Designing a minibinder against a hydrogenase maturation protease

Target, the hydrogenase maturation protease of Prochlorothrix hollandica: MGKTLGKTLIIGYGNTLRQDDGVGYGMAETVAEWGLPGVTCRSVHQLTPDLALLLVEVEQVIFIDVFRWQGEPGDRPSYRVEPVAVGGTRNPVGHSCNPRSILALGRSLFGATCTATWLLIPGQDFGFGETLSPLTIAAQAEALAYLNAILIPDAPS

Starting binder, 65 residues: GKSFSEILINFLEQVLRDMPRMSEESLRLILRRFERAKEKFNPEELAIYRRVRRAIKRYLRRRRR

Backbone model:
């Protein structure tokens, strides 16, 4: 008999006033509304170093962000899932923290042992506005289905 | 690589820089965590932590007004 004992932290980030750059923020809000036990969500406009403290409490962290799609017009881009490598612990002046530095801080200062993953959503439009492009909407839907599938534990057998 | 002390000091400096973008929940968590840990800080670590603590407390008072 197996139980899922893991705790998951979802961190969605981005600028909700720059069209597709807000998709990560919005996805974390959507996942939070699912009310899943063992899942904690944070929606932020920028990553900050305090998030490293949250890593101690969880078995995995998923960072949700946008990437700029530059593919050919006939392509059908989808979300990507990539491991987060440990980075340096210092961010240059004027730059936000990134997932690599947050993971490094959590491990070095607080003993975090969680796995860290990027969930990356293709973005096309980054002008002023709150509206997601059709490309990003479609990829978001696929990524939400992925999150639903991995975050809802199987019944014990 | 960097020593634990260097990493801790850099973290606290980053908190000072980014404080306006952090939640009150996070600022209070930092205070709770590090008030317990400060007994093990060397003088340099303690000095930077005291600056961070003052800044957090001032920031939280301003939000109450």
């Amino acid at each position: 008999m197996g139980k899922t004992l893991g705790k998951t932290l979802i961190i969605g980030y981005g600028n909700t006033l720059r069209q597709d750059d807000g998709v990560g923020y919005g996805m974390a809000e959507t996942v939070a509304e699912w009310g899943l036990p063992g899942v904690t969500c944070r929606s932020v406009h920028q990553l900050t170093p305090d998030l490293a403290l949250l890593l101690v409490e969880v078995e995995q962290v998923i960072f949700i962000d946008v990437f700029r799609w530059q593919g050919e017009p006939g392509d059908r881009p989808s979300y990507r899932v990539e491991p987060v490598a440990v980075g340096g612990t210092r961010n240059p002046v004027g730059h936000s923290c990134n997932p690599r530095s947050i993971l490094a801080l959590g491990r070095s200062l607080f003993g975090a042992t969680c796995t860290a993953t990027w969930l990356l959503i293709p973005g096309q439009d980054f002008g002023f506005g709150e509206t997601l492009s059709p490309l990003t909407i479609a990829a978001q839907a696929e990524a939400l289905a992925y999150l639903n599938a991995i975050l809802i534990p199987d019944a014990p057998s | 690589g960097k020593s634990f002390s260097e990493i801790l000091i850099n973290f606290l400096e980053q908190v000072l820089r980014d404080m306006p973008r952090m939640s009150e929940e996070s600022l209070r968590l930092i205070l709770r965590r590090f008030e317990r840990a400060k007994e093990k800080f060397n003088p340099e670590e303690l000095a930077i932590y005291r600056r961070v603590r003052r800044a957090i407390k001032r920031y939280l008072r301003r939000r109450r007004r």

The site combines helical target residues (P49, D50, L51, L53, L54, L105, S108, L109, F110), strand residue R42 and loop residues (Q46, T48, T89, R90, N91, H95, C97). The binder faces it with helices 1 and 2. Below, residues numbered 42 or higher are the target's unless marked otherwise, and lower ones are the binder's.

Every structure and every effect on binding described here comes from computation, not experiment. Each mutant is built from and compared with the baseline, the best design so far.

1. Problem: Loop residue K2 lies near the like-charged target R90, N10 in helix 1 touches R90, and R33 in helix 2 rests on F110. What do K2M, N10D and R33Y do?

Solution: Predicted binding is improved, and this mutant becomes the baseline. M2 lies against R90, D10 only grazes T89 and R90, and Y33 covers both L53 and F110. Relieved repulsion and better hydrophobic cover may both contribute.

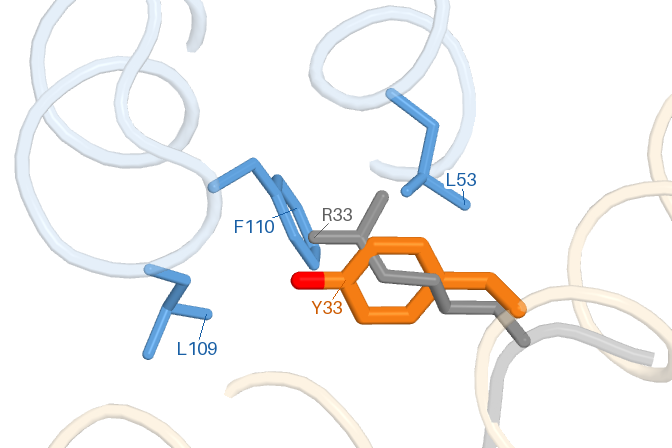
R33Y near target L53, L109 and F110, with the old side chain gray, the new one orange and target residues blue. Dashes in these pictures mark polar contacts in a single prediction; a bond that most other predictions lack is treated as absent in the text.

2. Problem: In helix 1, I7 contacts target T89, S108 and L109, while F11 nestles among P49, L105, L109 and F110. Loop residue M22 meets T48, P49 and D50. How do I7L, F11V and M22N fare?

Solution: The mutant is far less likely to bind, by the model, which finds no reliable placement. Valine probably cannot fill the ring's space, though the other changes may matter.

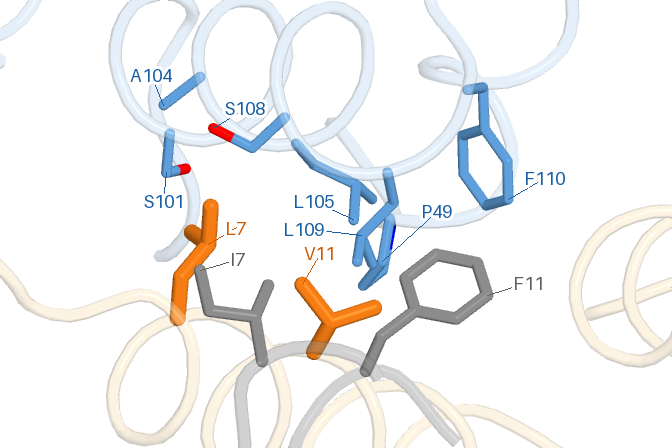
F11V and I7L near target P49, L105, S108, L109 and F110.

3. Problem: Q14 in helix 1 touches target P49 and hydrogen-bonds to N91 and the T89 backbone; D10 grazes R90. In helix 2, S26 hydrogen-bonds to D50 and I30 touches L53. What follows from D10S, Q14I, S26V and I30V?

Solution: Predicted binding is greatly reduced. The binder shifts, bringing S10 and I14 against V93. Neither I14 nor V26 can replace the lost hydrogen bonds, a possible cost.

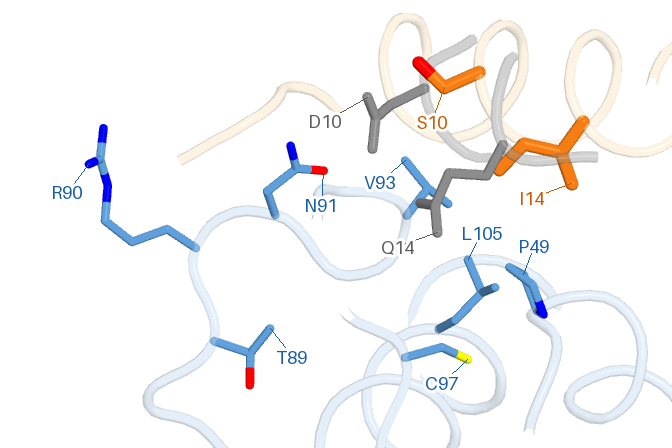
Q14I and D10S near target P49, T89, R90, N91 and V93.

4. Problem: R21, in helix 1, hydrogen-bonds to target Q46, while I7, Q14 and Y33 keep the contacts above. What about I7A, Q14E, R21L and Y33T?

Solution: These changes are expected to reduce affinity. A7 retains only L109, E14 and L21 lose their predecessors' hydrogen bonds, and T33 hardly reaches L53 and F110. Gains elsewhere apparently do not compensate.

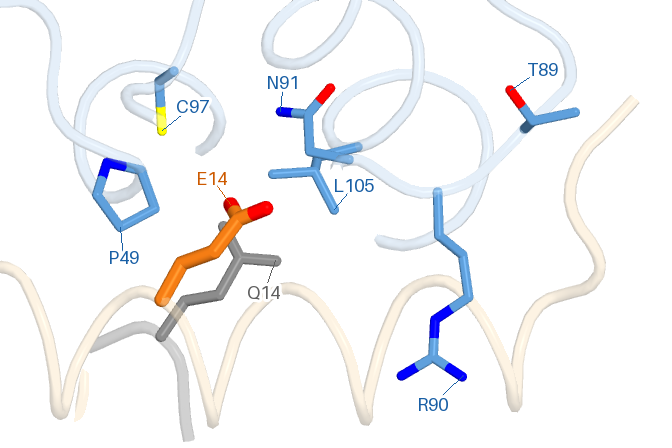
Q14E near target P49, T89, N91 and L105.

5. Problem: Q14, R21 and S26 all form hydrogen bonds with the target. What happens with Q14M, R21Y and S26N?

Solution: The mutant is superior by the score and becomes the baseline. M14 contacts P49 and L105, Y21 leans on Q46, and N26 preserves the bond to D50. Y33 adds one to the L109 backbone. Flexible, nonpolar methionine plausibly suits this hydrophobic patch, but its share cannot be isolated.

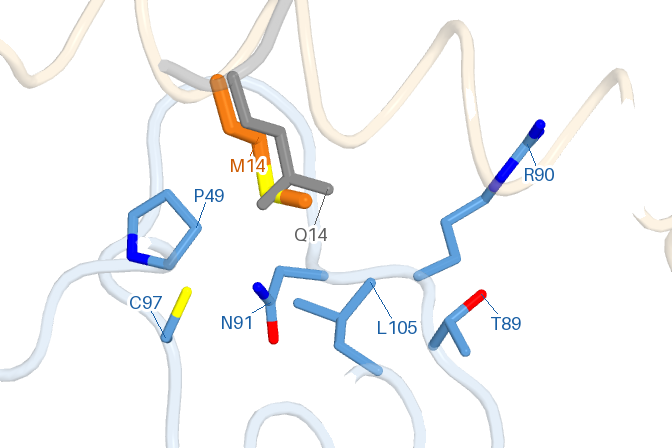
Q14M near target P49, T89, N91 and L105.

6. Problem: D18 in helix 1 rests on target T48 and P49, Y21 on Q46, and F34 in helix 2 on F110. How do D18F, Y21F and F34L compare?

Solution: Predicted binding is reduced. F18 additionally reaches C97 and F21 keeps Q46, but L34 has no lasting contact and Y33 leaves L53. Thinner hydrophobic cover from helix 2 may be responsible.

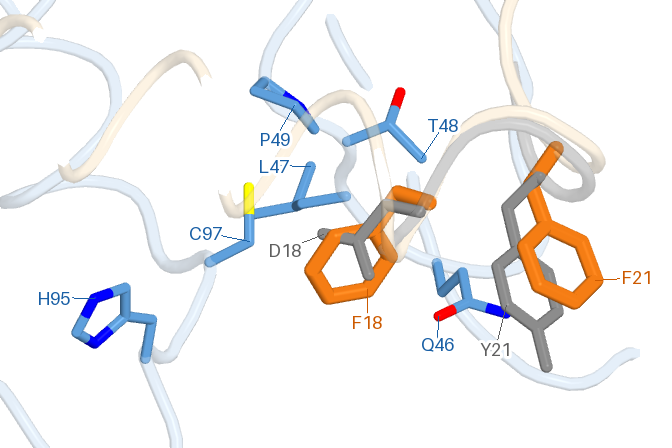
D18F and Y21F near target Q46, T48, P49 and C97.

7. Problem: L8 in helix 1 brushes target L109, E25 in helix 2 brushes R42, and F11 sits in its hydrophobic cluster. What do L8Y, F11V and E25Q bring?

Solution: Expected affinity drops sharply, and no dependable pose emerges. F11V is shared with mutant 2, strengthening the suspicion that this position needs bulk.

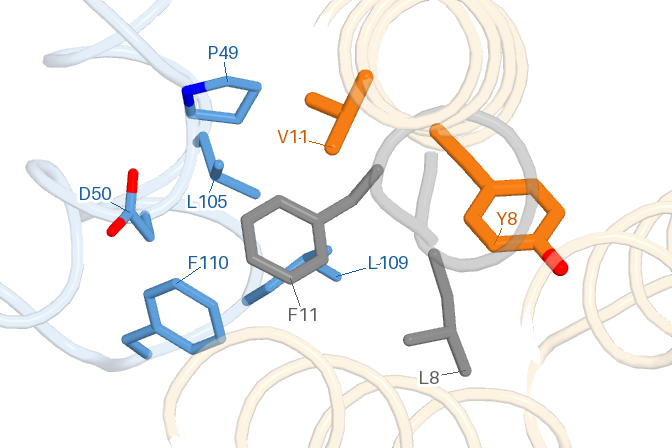
F11V and L8Y near target P49, L105, L109 and F110.

8. Problem: F4 in helix 1 lies on target L109, M14 touches P49 and L105, and E25 skims R42. What results from F4V, M14F and E25Q?

Solution: This mutant is far inferior by the score. The binder moves, V4 scarcely reaches the target, and F14 keeps P49 but loses L105. A rigid ring may fit less easily than methionine.

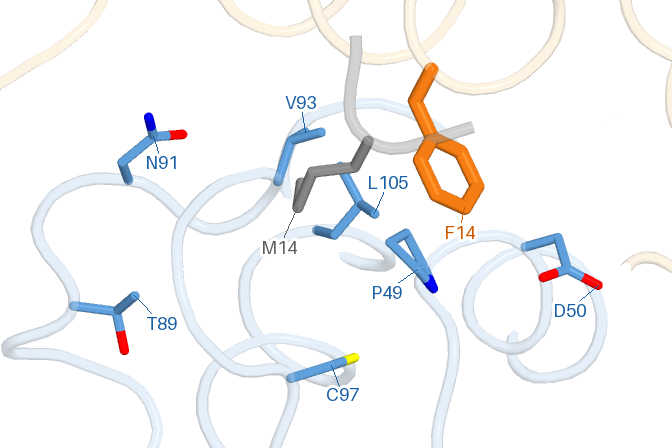
M14F near target P49, V93 and L105.

9. Problem: F4, F11 and F34 meet the target's L109–F110 patch, and D18 meets T48 and P49. How does the binder respond to F4L, F11A, D18W and F34Y?

Solution: It is much less likely to bind, by the model, and its placement is uncertain. Alanine would leave F11's space largely empty, although all these changes are confounded.

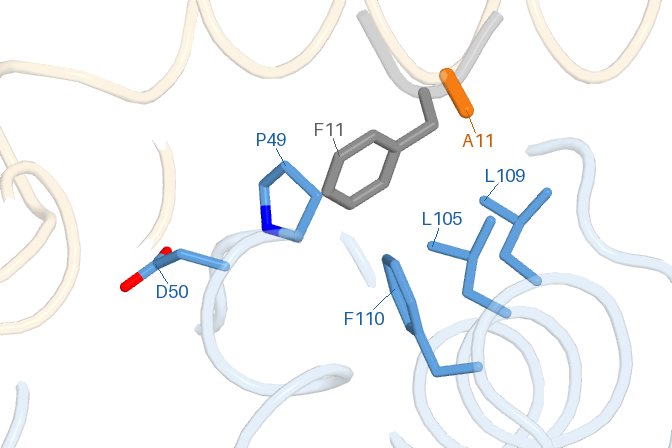
F11A, overlaid on the baseline's pose, near target P49, L105, L109 and F110.

10. Problem: In this baseline, D10 forms a salt bridge with target R90. F4 touches L109, and M22 spans T48, P49 and D50. What is the effect of F4W, D10Y and M22D?

Solution: Predicted binding is greatly reduced, with no trustworthy pose to inspect. Tyrosine cannot form the salt bridge, and D22 might repel D50.

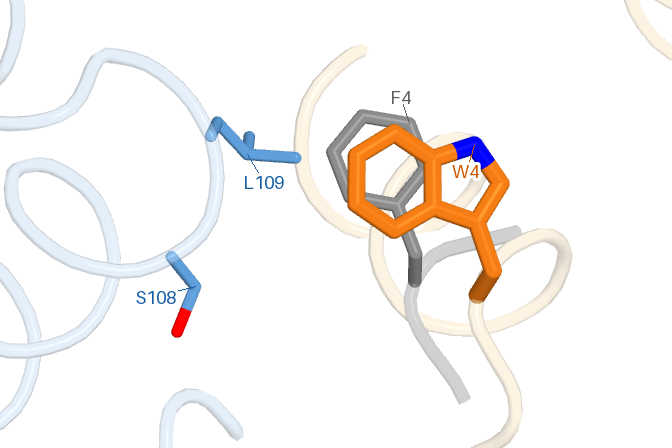
F4W, overlaid on the baseline's pose, near target S108 and L109.

11. Problem: M2 skims target T89 and R90, I7 contacts T89, S108 and L109, and D18 contacts T48 and P49. What do M2H, I7M and D18S do?

Solution: They are expected to reduce affinity. H2 has no stable partner, M7 trades T89 and L109 for A104 and L105, and S18 is perhaps too short to sit snugly.

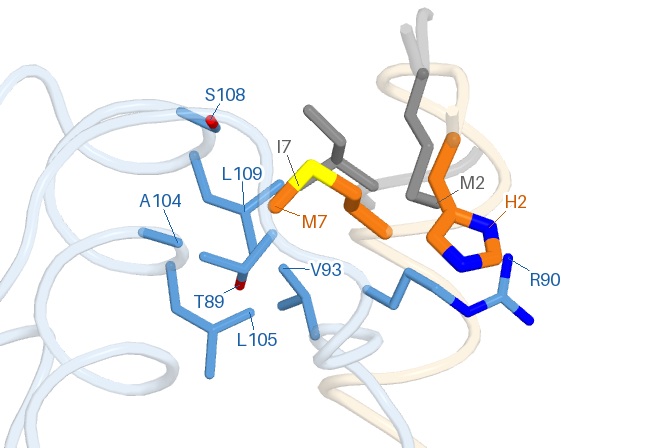
I7M and M2H near target T89, R90, A104, L105 and L109.

12. Problem: M14 and D18 both rest on target P49, while I30 touches D50 and L53. How do M14E, D18K and I30V fare?

Solution: The mutant is inferior by the score. E14 exchanges L105 for V93, K18 loses P49, and V30 loses D50. As in mutant 4, glutamate may be ill suited to the nonpolar surroundings of position 14.

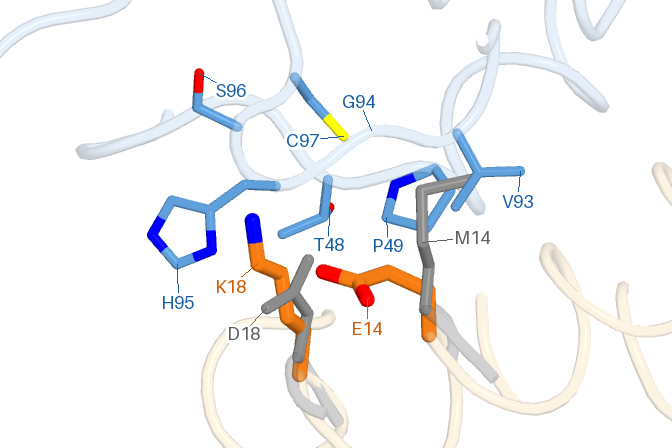
M14E and D18K near target T48, P49 and V93.

13. Problem: F4 touches target L109, I30 touches D50 and L53, and Y33 covers L53 and F110 while bonding to the L109 backbone. What about F4Y, I30V and Y33H?

Solution: Predicted binding is essentially unchanged, and the baseline stays. Both new rings retain their packing partners. The lost hydrogen bond and V30's lost D50 contact seem dispensable here.

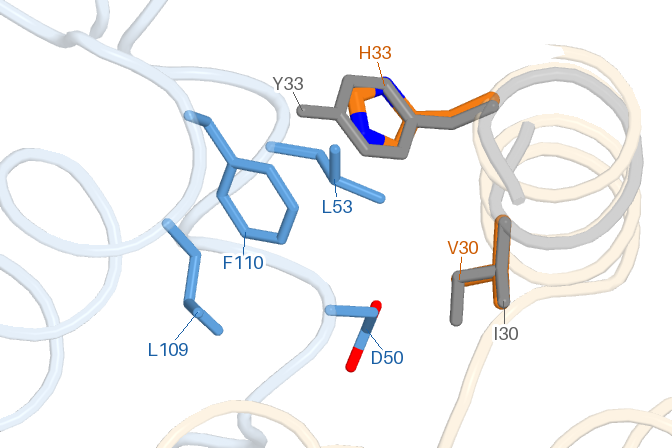
Y33H and I30V near target D50, L53, L109 and F110.

14. Problem: I7 sits against target T89, S108 and L109, L8 grazes L109, and D10 pairs with R90. What follows from I7F, L8M and D10S?

Solution: The mutant is less likely to bind, by the model. F7 gains P92 and A104 but loses T89, and M8 still only grazes L109. S10 gives up the salt bridge, which may outweigh the added packing.

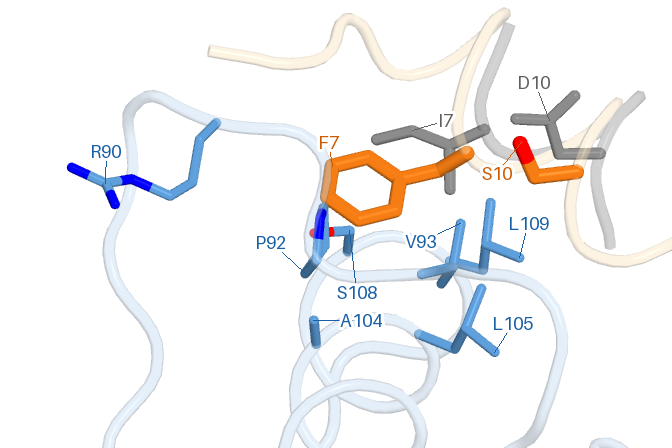
I7F and D10S near target R90, P92, A104, S108 and L109.

15. Problem: M2 lightly touches target T89 and R90, L8 lightly touches L109, and D18 rests on T48 and P49. How do M2E, L8A and D18R compare?

Solution: Predicted binding is reduced, although E2 forms a salt bridge with R90. A8 remains marginal, R18 loses T48, I7 leaves T89, and Y33 leaves L53. The new charge pair apparently cannot offset these losses.

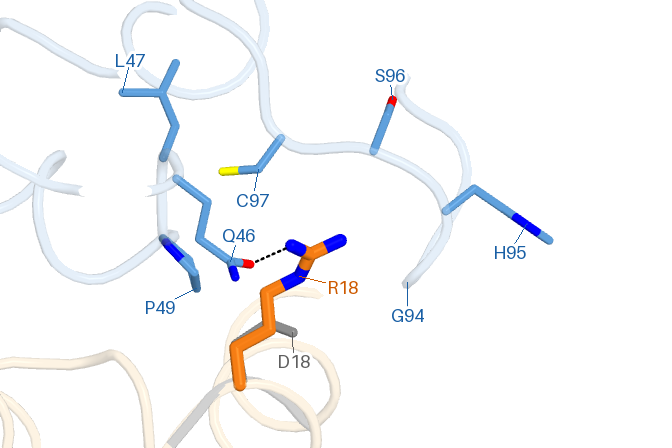
D18R near target Q46, P49, H95 and C97.

16. Problem: F11 occupies its cluster, R17 in helix 1 hydrogen-bonds to the target H95 backbone, and M22 spans T48, P49 and D50. What do F11Y, R17L and M22F bring?

Solution: Lower affinity is expected. Y11 and F22 keep the same partners, but L17 makes no lasting contact and I7 loses its contacts. The added hydroxyl at position 11 may disturb the fit.

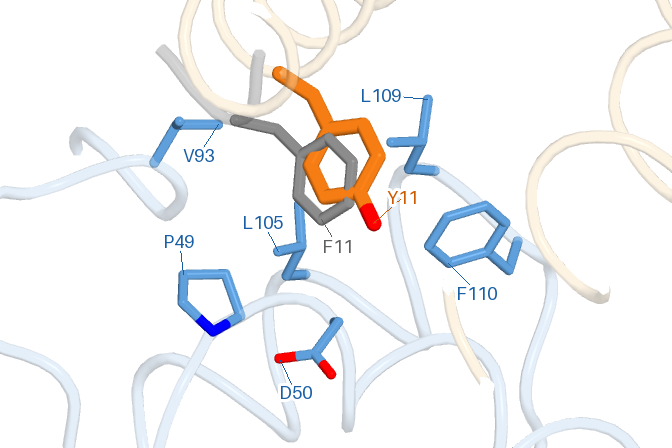
F11Y near target P49, L105, L109 and F110.

17. Problem: I7 touches target T89, S108 and L109. The binder's G1 (loop), M19 (helix 1) and Y59 (helix 3) have no stable target contact. What happens with G1S, I7T, M19I and Y59E?

Solution: The mutant is more likely to bind, by the model, and becomes the baseline. T7 keeps T89 and L109, and the other changed residues stay off the target. V15 gains P49, while I30 loses L53 and Y33 its hydrogen bond. These contacts do not clearly explain the gain.

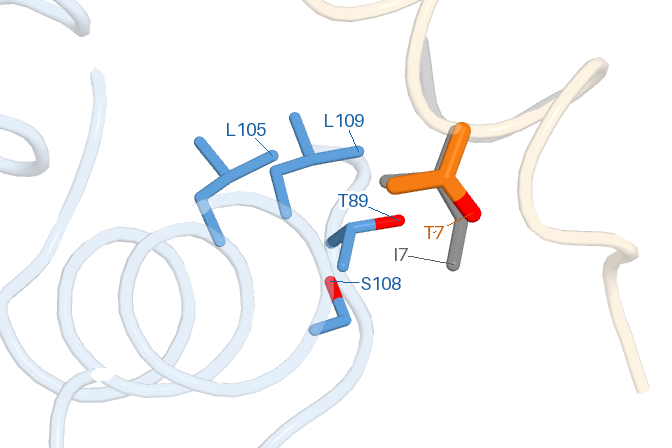
I7T near target T89, L105, S108 and L109.

18. Problem: F4 touches target L109, while F11 and M14 share P49 and L105. What results from F4Y, F11Y and M14F?

Solution: Predicted binding is greatly reduced. Y4 adds S108 and Y11 adds D50, but F14 swaps L105 for T48, and the D10–R90 salt bridge breaks. Since mutant 13 tolerates F4Y, crowding at positions 11 and 14 is the likelier cause.

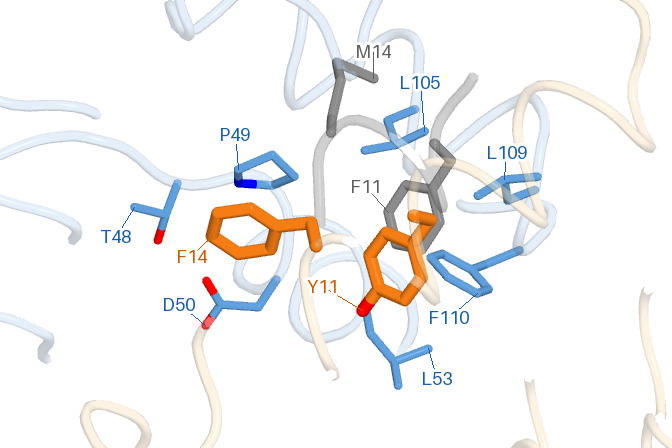
F11Y and M14F near target T48, P49, D50 and L105.

19. Problem: T7 contacts target T89 and L109, D10 pairs with R90, and D18 rests on T48 and P49. How do T7N, D10Q and D18G fare?

Solution: The mutant is far inferior by the score. N7 loses T89, Q10 loses R90, and G18 barely reaches T48. Glycine may also destabilize helix 1.

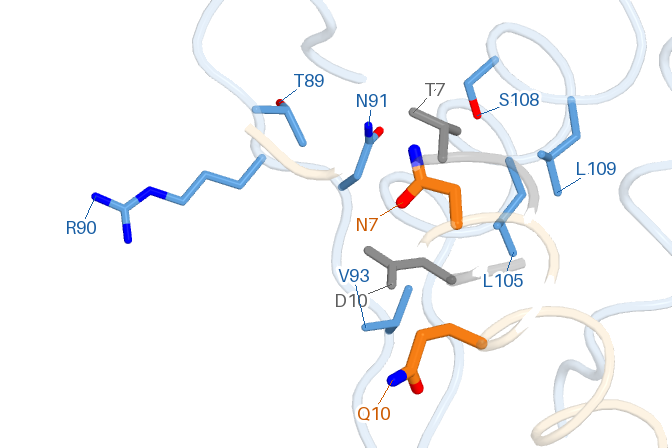
T7N and D10Q near target T89, R90, V93 and L109.

The best design is mutant 17, which also carries the changes of mutants 1 and 5. It is far superior to the start by the score, and its interface is confidently predicted.

Final binder: SMSFSETLIDFLEMVLRDIPYMSEENLRLILRYFERAKEKFNPEELAIYRRVRRAIKRELRRRRR

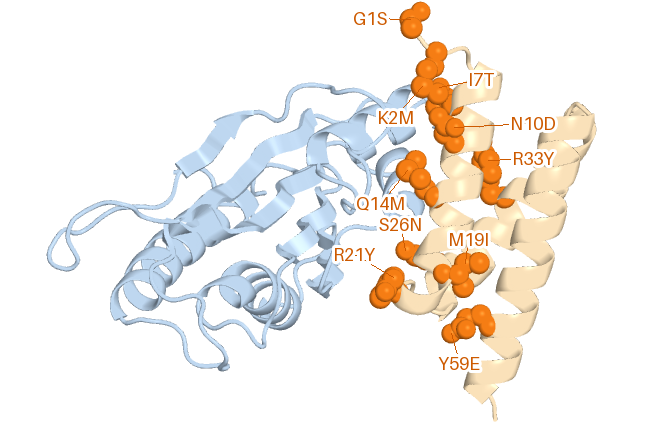
The final complex, with the target pale blue, the binder pale orange and side chains that differ from the start as orange spheres.

Because the changes come in groups, lessons about single positions remain inferences. The predictions favor a hydrophobic center: F11 among target P49, L105, L109 and F110, with flexible M14 beside it. Rings at binder positions 4, 33 and 34 cover L109, L53 and F110, with tyrosine tolerated at 4 and histidine at 33.

Around this center, they favor threonine or isoleucine at 7 against target T89 and L109, aspartate at 10 for R90, and aspartate at 18 against T48 and P49. The best design also places M2 on R90, Y21 on Q46, M22 and N26 on D50, and E25 opposite R42.

The predictions disfavor mutants that shrink F11 or add a hydroxyl to it, put glutamate, isoleucine or phenylalanine at 14, or replace D10 or D18.